Researcher: The target is a bacterial recombinase: MTALNIVIIPAAERELAESYSWYEEQEIGLGEDYLRCVDACIQAIQKNPELYQVVYLSYRRAVVRRFPYVIFYECADNSIIIYAVFHCAQDPNKWRKRLPSS

The starting minibinder is: MTKKEIIEKVEEFDDEEGKEIIEAIKKGKAFLLKDEYGEAFLLVKIKNEWHIYGIESENDEIKVYESSIGVTEEEAKELIEDFPDEWKNQ

The predicted pose of the binder on its target:
Amino acid sequence: MTALNIVIIPAAERELAESYSWYEEQEIGLGEDYLRCVDACIQAIQKNPELYQVVYLSYRRAVVRRFPYVIFYECADNSIIIYAVFHCAQDPNKWRKRLPSS
Amino acid sequence: MTKKEIIEKVEEFDDEEGKEIIEAIKKGKAFLLKDEYGEAFLLVKIKNEWHIYGIESENDEIKVYESSIGVTEEEAKELIEDFPDEWKNQ
């Protein structure tokens, strides 16, 4: 009851899987490093869900170390909902379409 | 890619945001950061706020996205620590 649940929506799971596969194609083991850095970012969110900046409505954005990605999330009741894992070179309007506006 | 190339593309925004980005580049308040495999993004300080602008490159054509992601001062420092600045030392 005291631990926050992590919910990664299907679109964000697909982003993680696609980035993982892309990094593994570049160098074996690099995708594992990527996932470790993402996991470390998520663990930091779990420790303090309100540490990171609100960027739109109730959605927050955390920066992943070493890999140029940001995580868009919301803290709702007893859950942290991961909506997007977005590469810094991409168009930010792509992630806004996936954030519920209510 | 050079400061001149980025400035030319940002001029196409033809608005106040574009002018502010160009001024930041000229004042040394902007960084062209690369990921590990050569993709790049622009990190810019405008009015005491830091912004990430995505950059897409295809067939020698550069596109700078007009929308940004805001980041904190600490996050900007982390980005600069984590990624090479393409404009530094050529």

Modeller: Each effect is judged from a predicted interface, so structures and outcomes alike are computed, not measured.

Researcher: The binder's loop residue Tyr37 rests against target Trp22, Tyr23, Gln26 and Leu30 and hydrogen-bonds to Glu27, while its Glu39 touches target His87. Would you expect Y37N/E39H to loosen the hold?

Modeller: Yes, the predicted hold loosens. His39 still meets target His87, but Asn37 keeps only Trp22, and binder Ile69 leaves target Phe86. Losing the broad aromatic ring is a plausible cause, though the mutations aren't separated.

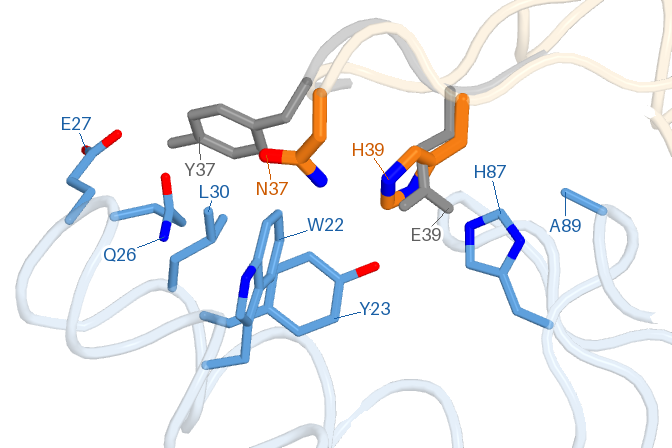
Y37N/E39H near target Trp22, Tyr23, Glu27 and His87, with old side chains gray, new ones orange and target residues blue. In every panel, a dashed line is a polar contact in that particular model; the description keeps to bonds found in a majority of the models.

Researcher: Y37G/Y65Q replaces that same tyrosine and the binder's Tyr65, which lies against target Gln90 and Asp91. Which way does predicted affinity shift?

Modeller: Sharply downward, and the binder can't be placed reliably. Removing rings from two separate contact patches probably costs too much buried surface.

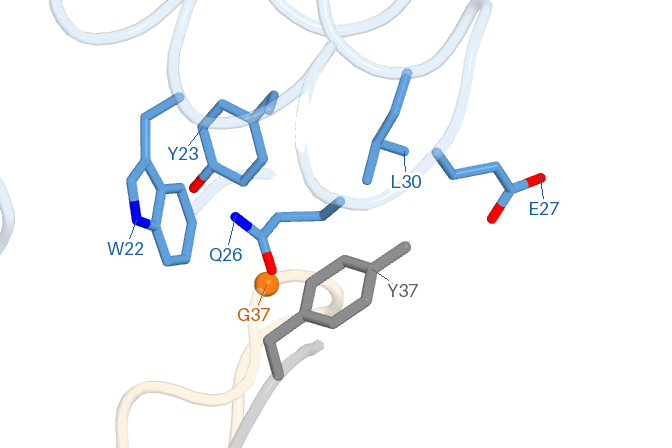
Y37G beside target Trp22, Tyr23, Gln26, Glu27 and Leu30.

Researcher: Asp35, in a binder loop, touches target Pro68 and hydrogen-bonds to His87. Any predicted benefit from D35E?

Modeller: None. Here it's a large predicted liability, with no trustworthy pose. The charge is unchanged, so the extra length may fit poorly in this version of the loop.

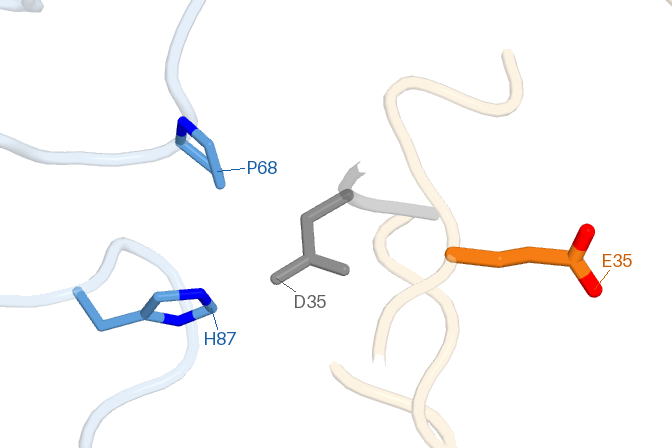
D35E beside target Pro68 and His87.

Researcher: Binder Ser68 grazes target Pro92 and Arg96, and binder Phe83 sits against target Arg66, Phe67 and Pro68. Does S68E/F83T weaken or strengthen the modelled association?

Modeller: It weakens it greatly in the prediction, leaving the pose uncertain. Threonine probably can't cover the surface that phenylalanine does, but the added charge may also contribute.

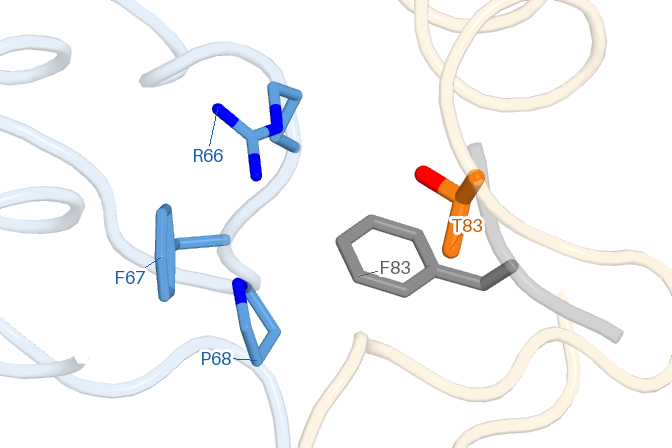
F83T beside target Arg66, Phe67 and Pro68.

Researcher: Phe41, on the binder's second strand, presses against target Pro68 and Cys88. Is F41D tolerated without loss of predicted affinity?

Modeller: No, much of the predicted affinity is lost, and no dependable complex emerges. A carboxylate is costly to strip of water, so it likely suits this nonpolar patch badly.

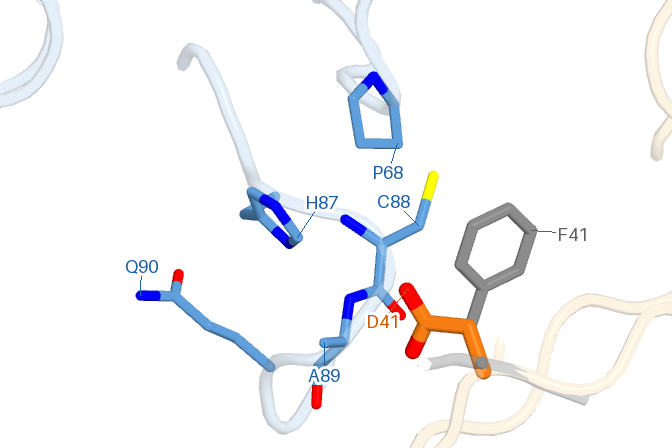
F41D laid onto the earlier design's pose, near target Pro68 and Cys88.

Researcher: Back at binder Asp35, next to target Pro68 and His87, would you expect D35Y to loosen the hold?

Modeller: Yes, the computed hold is far looser, and the binder's placement is unclear. Tyrosine removes the charge and adds bulk, either of which might disrupt the hydrogen bond to target His87.

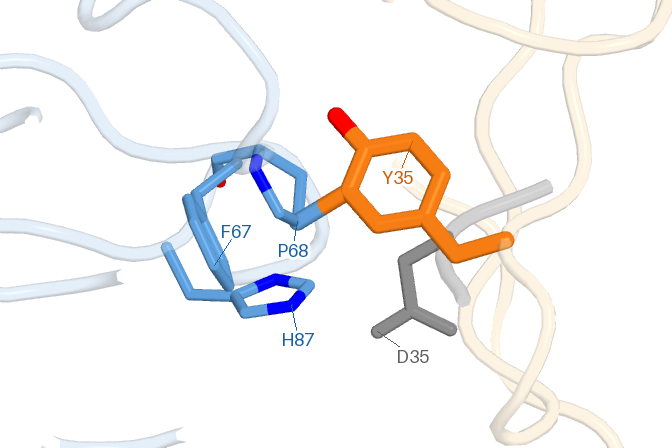
D35Y beside target Phe67, Pro68 and His87.

Researcher: Glu78, on the binder's third helix, forms a salt bridge with target Arg65. Predict how E78N shifts affinity from the starting design.

Modeller: Upward; affinity is predicted to rise, and this candidate becomes the baseline. Asn78 touches target Arg65 without the salt bridge, and binder Ile69 leaves target Arg61. Those losses don't explain a gain. Binder Glu81 and Asp82 also pair with that Arg65, so perhaps removing one acid eases repulsion along the helix.

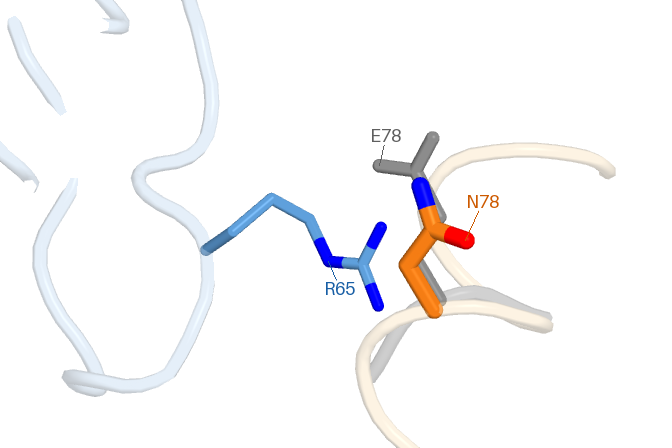
E78N beside target Arg65.

Researcher: In this baseline, binder Glu39 only brushes target His87 and Ala89. Any expected benefit from E39P?

Modeller: Yes, a predicted benefit, and it's carried forward. Pro39 settles against both residues, and binder Phe41 also reaches target Ala89. Proline offers a compact nonpolar ring and restricts the backbone, which may hold the loop in a fitting shape.

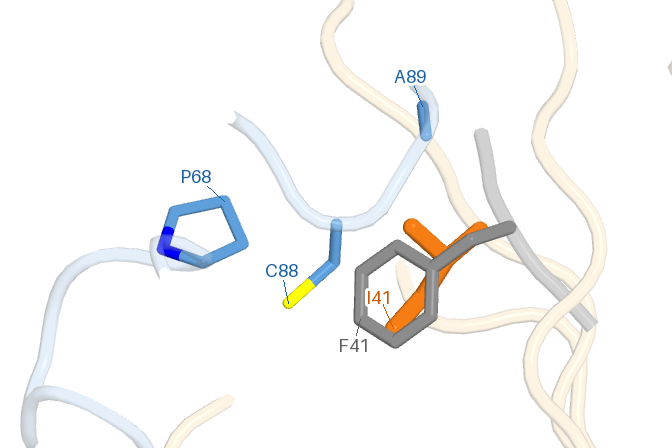
E39P beside target His87 and Ala89.

Researcher: Binder Ala40 skims target Ala89, while binder Ser67 touches target Pro92 and hydrogen-bonds to Asn93. What is predicted for A40P/S67K?

Modeller: That comes after F41I/Y65I, a candidate that falls between E78N and E39P and is compared with the E78N baseline. Binder Phe41 meets target Pro68 and Cys88, and binder Tyr65 meets target Gln90 and Asp91. Making both isoleucine greatly weakens the modelled association and leaves no reliable pose. Nonpolar character alone seems insufficient at one or both sites, so both rings stay when E39P is added.

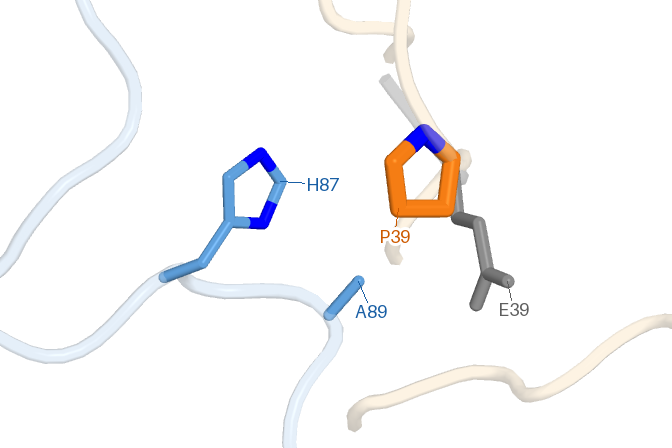
E39P with target His87 and Ala89.

Researcher: And on the E39P/E78N baseline, is A40P/S67K tolerated without loss of predicted affinity?

Modeller: Yes, predicted affinity even improves, so both are kept. Pro40 still only skims target Ala89. Lys67 keeps target Pro92 but loses the hydrogen bond and approaches the positive Arg96, while binder Glu36 nears target Glu27. These contacts don't explain the gain; loop stiffening is possible, but neither mutation is isolated.

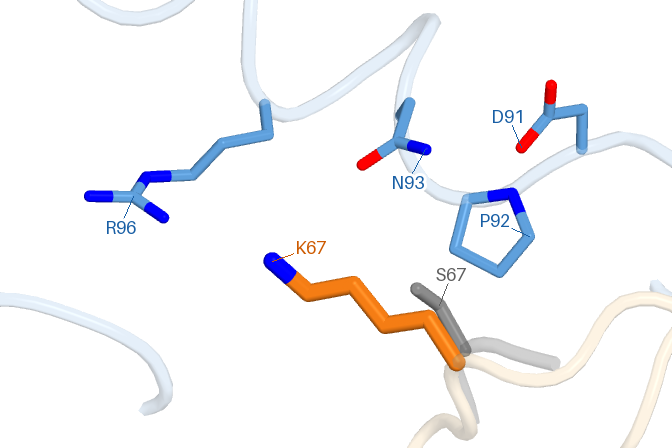
S67K among target Asp91, Pro92, Asn93 and Arg96.

Researcher: Glu75, on the binder's third helix, pairs with target Arg61 and touches Val63. Would you expect E75D to loosen the hold?

Modeller: Yes, the predicted hold loosens. Asp75 retains both contacts, so they don't account for it. The shorter chain may form the salt bridge with poorer geometry.

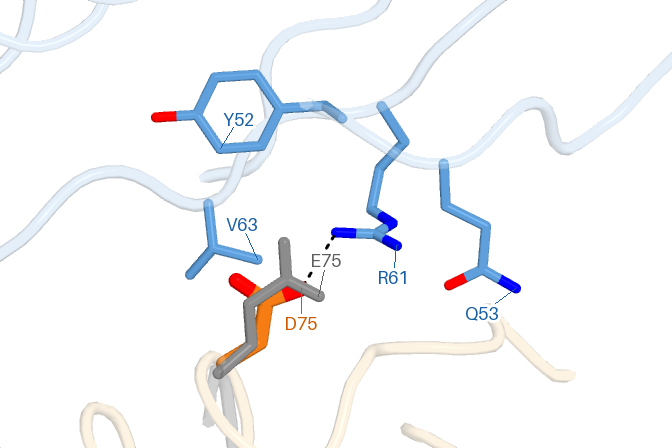
E75D near target Arg61 and Val63.

Researcher: Binder Lys67 lies on target Pro92 near Arg96, and binder Ile80 has no consistent target contact. Which way does K67D/I80K move predicted affinity?

Modeller: Neither way appreciably, so the baseline stays. Asp67 keeps target Pro92, hydrogen-bonds to Asn93 and forms a salt bridge with Arg96, but sits near the negative Asp91. These effects may cancel. Lys80 makes no lasting contact.

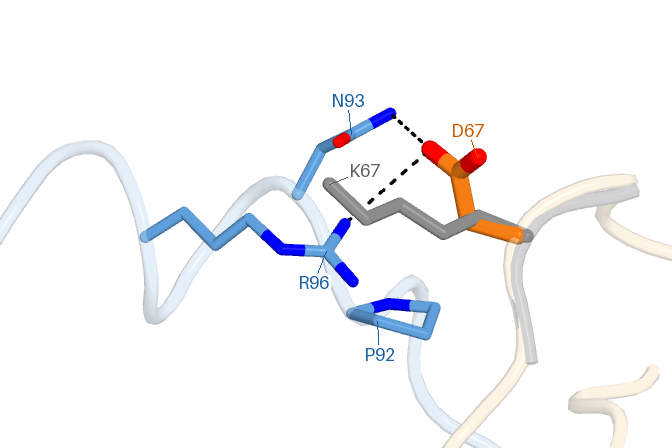
K67D beside target Pro92, Asn93 and Arg96.

Researcher: Binder Asp35 now hydrogen-bonds to target Tyr23 and touches Pro68. Any predicted benefit from D35E in this setting?

Modeller: No benefit and no harm is predicted, and it isn't kept. Glu35 hydrogen-bonds to target Tyr23 and His87 and lies against Tyr23 and Pro68; binder Thr72 also meets target Gln53. The intervening mutations, perhaps the nearby prolines, seem to accommodate a length that the starting design doesn't.

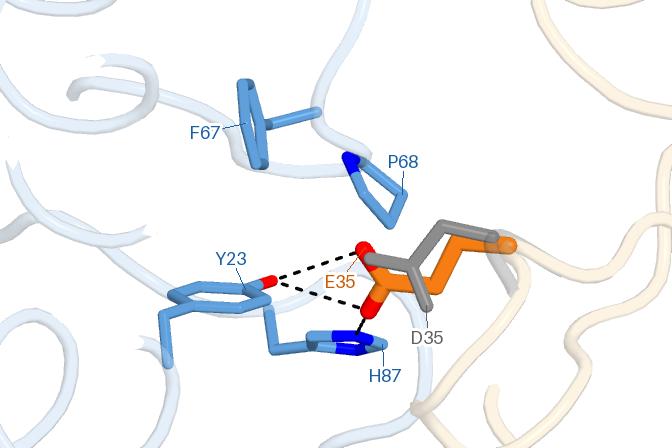
D35E among target Tyr23, Phe67, Pro68 and His87.

Researcher: D35E/W87F changes that same aspartate and the binder's Trp87, a loop residue without stable target contact. Does it weaken or strengthen the modelled association?

Modeller: It's predicted to strengthen it, and both join the baseline. Glu35 again links target Tyr23 and His87, while Phe87 gains no regular contact. Since D35E alone is neutral, W87F appears to matter, by itself or in combination, though the contacts don't show how.

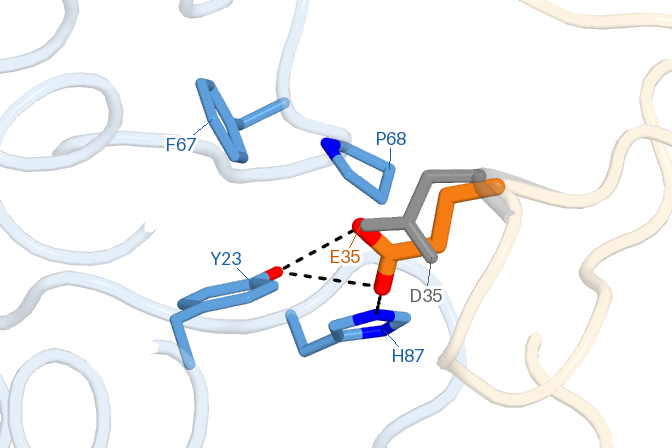
D35E with target Tyr23, Phe67, Pro68 and His87.

Researcher: Binder Lys67 now touches target Pro92 and hydrogen-bonds to Asn93. Is K67I tolerated without loss of predicted affinity?

Modeller: No, the predicted loss is large. Ile67 moves to target Cys88 and Ala89. Binder Tyr65 and Ser68 gain hydrogen bonds to target Ala89 and Arg61 respectively, but binder Ile55 and Gly70 lose their backbone bonds to those residues, and binder Phe41 leaves Ala89. Isoleucine may seek nonpolar surface and pull the interface out of register.

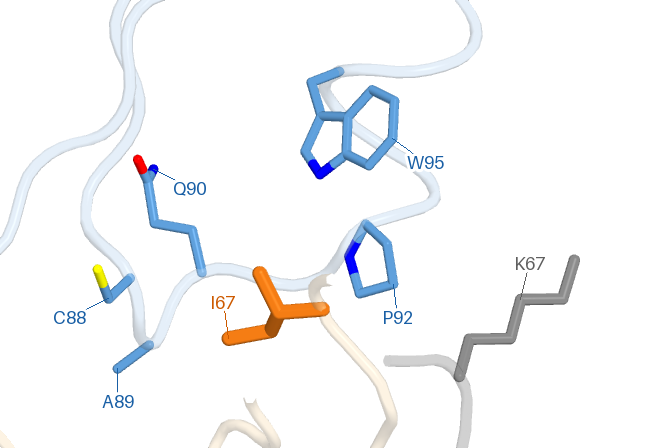
K67I near target Cys88, Ala89 and Pro92, with the old binder laid onto the new pose.

Researcher: Binder Phe41 covers target Pro68, Cys88 and Ala89, and Ile55, on the binder's fourth strand, bonds backbone to backbone with that Ala89. Would you expect F41Y/I55F to loosen the hold?

Modeller: Yes, the computed hold loosens greatly. The same contacts persist, so they leave this unexplained. A buried hydroxyl or crowding from the added ring could be responsible.

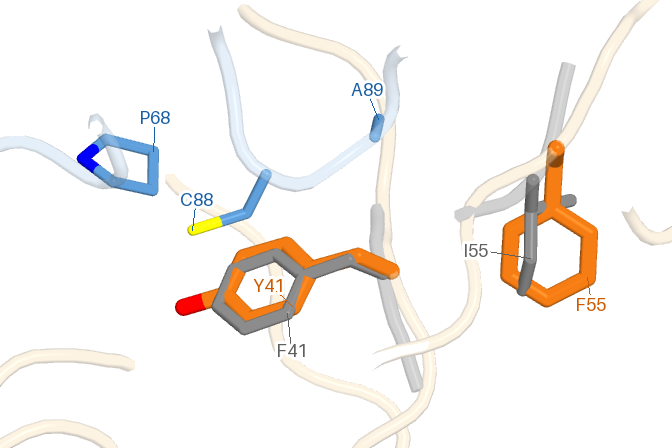
F41Y/I55F beside target Pro68, Cys88 and Ala89.

Researcher: The binder's loop residue Thr72 lightly touches target Gln53 and Arg61. Predict the direction for T72H.

Modeller: Neither; expected affinity is about the same, and the baseline stands. His72 rests on target Gln53 and hydrogen-bonds to it, and binder Ile69 regains target Arg61. The new bond may merely replace one with water.

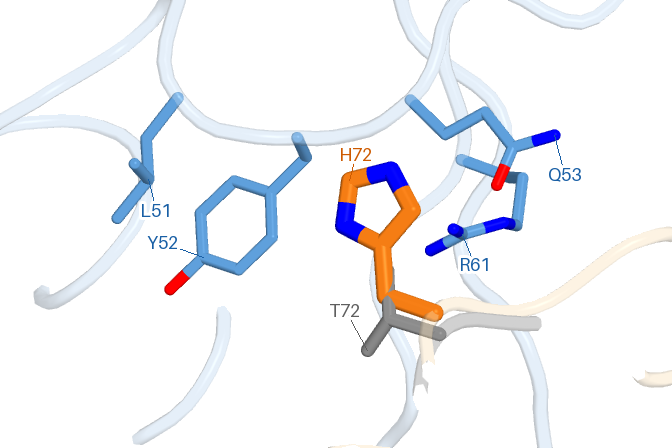
T72H near target Tyr52, Gln53 and Arg61.

Researcher: Binder Glu35 hydrogen-bonds to target Tyr23 and His87, and binder Glu81 pairs with target Arg65. Any predicted benefit from E35T/E81D?

Modeller: None. It's a predicted liability. Thr35 keeps only its contact with target Pro68, and Asp81 loses the salt bridge. Both side chains seem too short to reach their partners, though their shares of the loss are unknown.

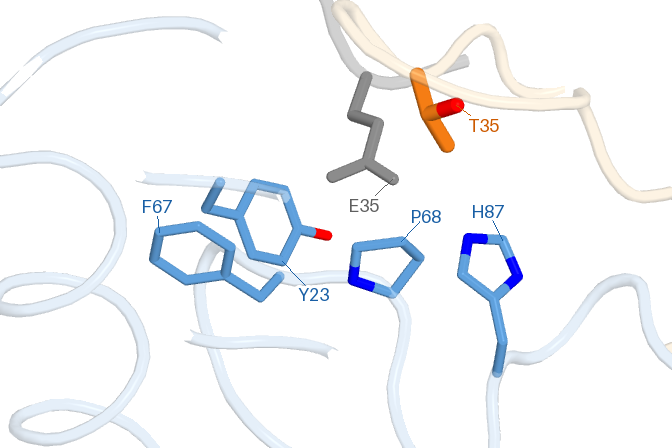
E35T among target Tyr23, Phe67, Pro68 and His87.

Researcher: Binder Glu56 grazes target Ala89, Asp91 and Lys94, while binder Lys67 meets target Pro92 and Asn93. Does E56S/K67E weaken or strengthen the modelled association?

Modeller: Neither, by the prediction, so it isn't adopted. Ser56 has no consistent contact, and Glu67 lies against target Pro92 and Arg96 without the Asn93 bond. Polarity may matter more than the sign of the charge at binder position 67.

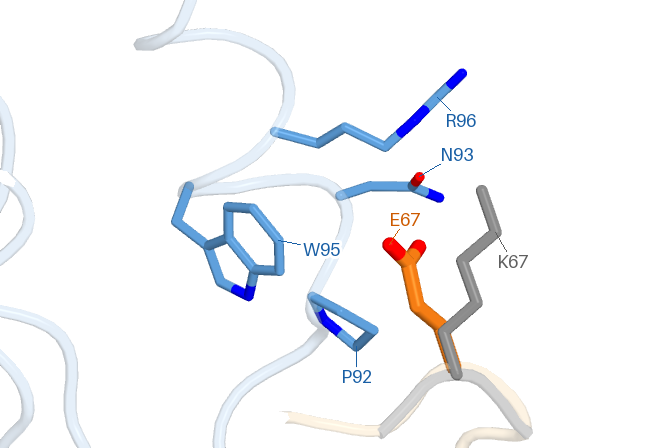
K67E near target Pro92, Asn93, Trp95 and Arg96.

Researcher: Which candidate is best overall?

Modeller: The one carrying D35E/E39P/A40P/S67K/E78N/W87F, predicted to bind far better than the start: MTKKEIIEKVEEFDDEEGKEIIEAIKKGKAFLLKEEYGPPFLLVKIKNEWHIYGIESENDEIKVYEKSIGVTEEEAKNLIEDFPDEFKNQ

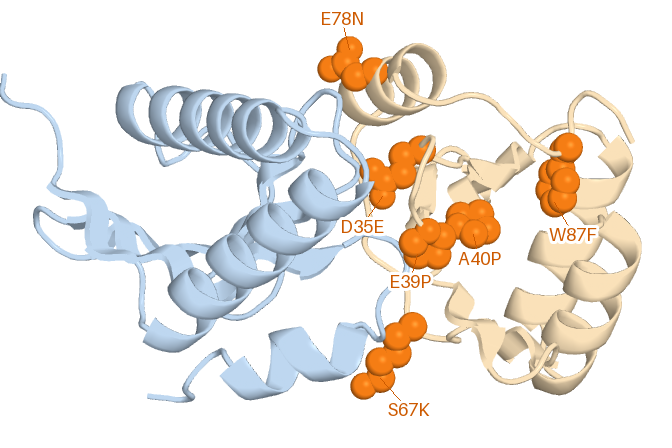
The whole final complex, target pale blue and binder pale orange, with side chains that differ from the start as orange spheres.

Researcher: What does this target want from a binder?

Modeller: The predictions favor phenylalanine at binder position 41, over target Pro68, Cys88 and Ala89. They also favor keeping the binder's other interface rings: Tyr37 by target Trp22, Tyr65 by target Gln90 and Phe83 by target Phe67, although that evidence comes from paired mutations.

In the binder's loops, they favor proline at 39, a polar residue at 67, and an acid at 35 near target Tyr23 and His87, with glutamate accepted only in the later background. Along its third helix, they favor Glu75 for target Arg61, and Glu81 and Asp82 for target Arg65, with neutral asparagine at 78. The backbone bonds from binder Ile55 and Gly70 look worth preserving.

They disfavor aspartate at 41, isoleucine at 67, tyrosine at 35 in the starting loop, enlarging 41 and 55 together, and shortening the acids that reach the target's arginines. An extra hydrogen bond or salt bridge doesn't by itself promise better predicted binding.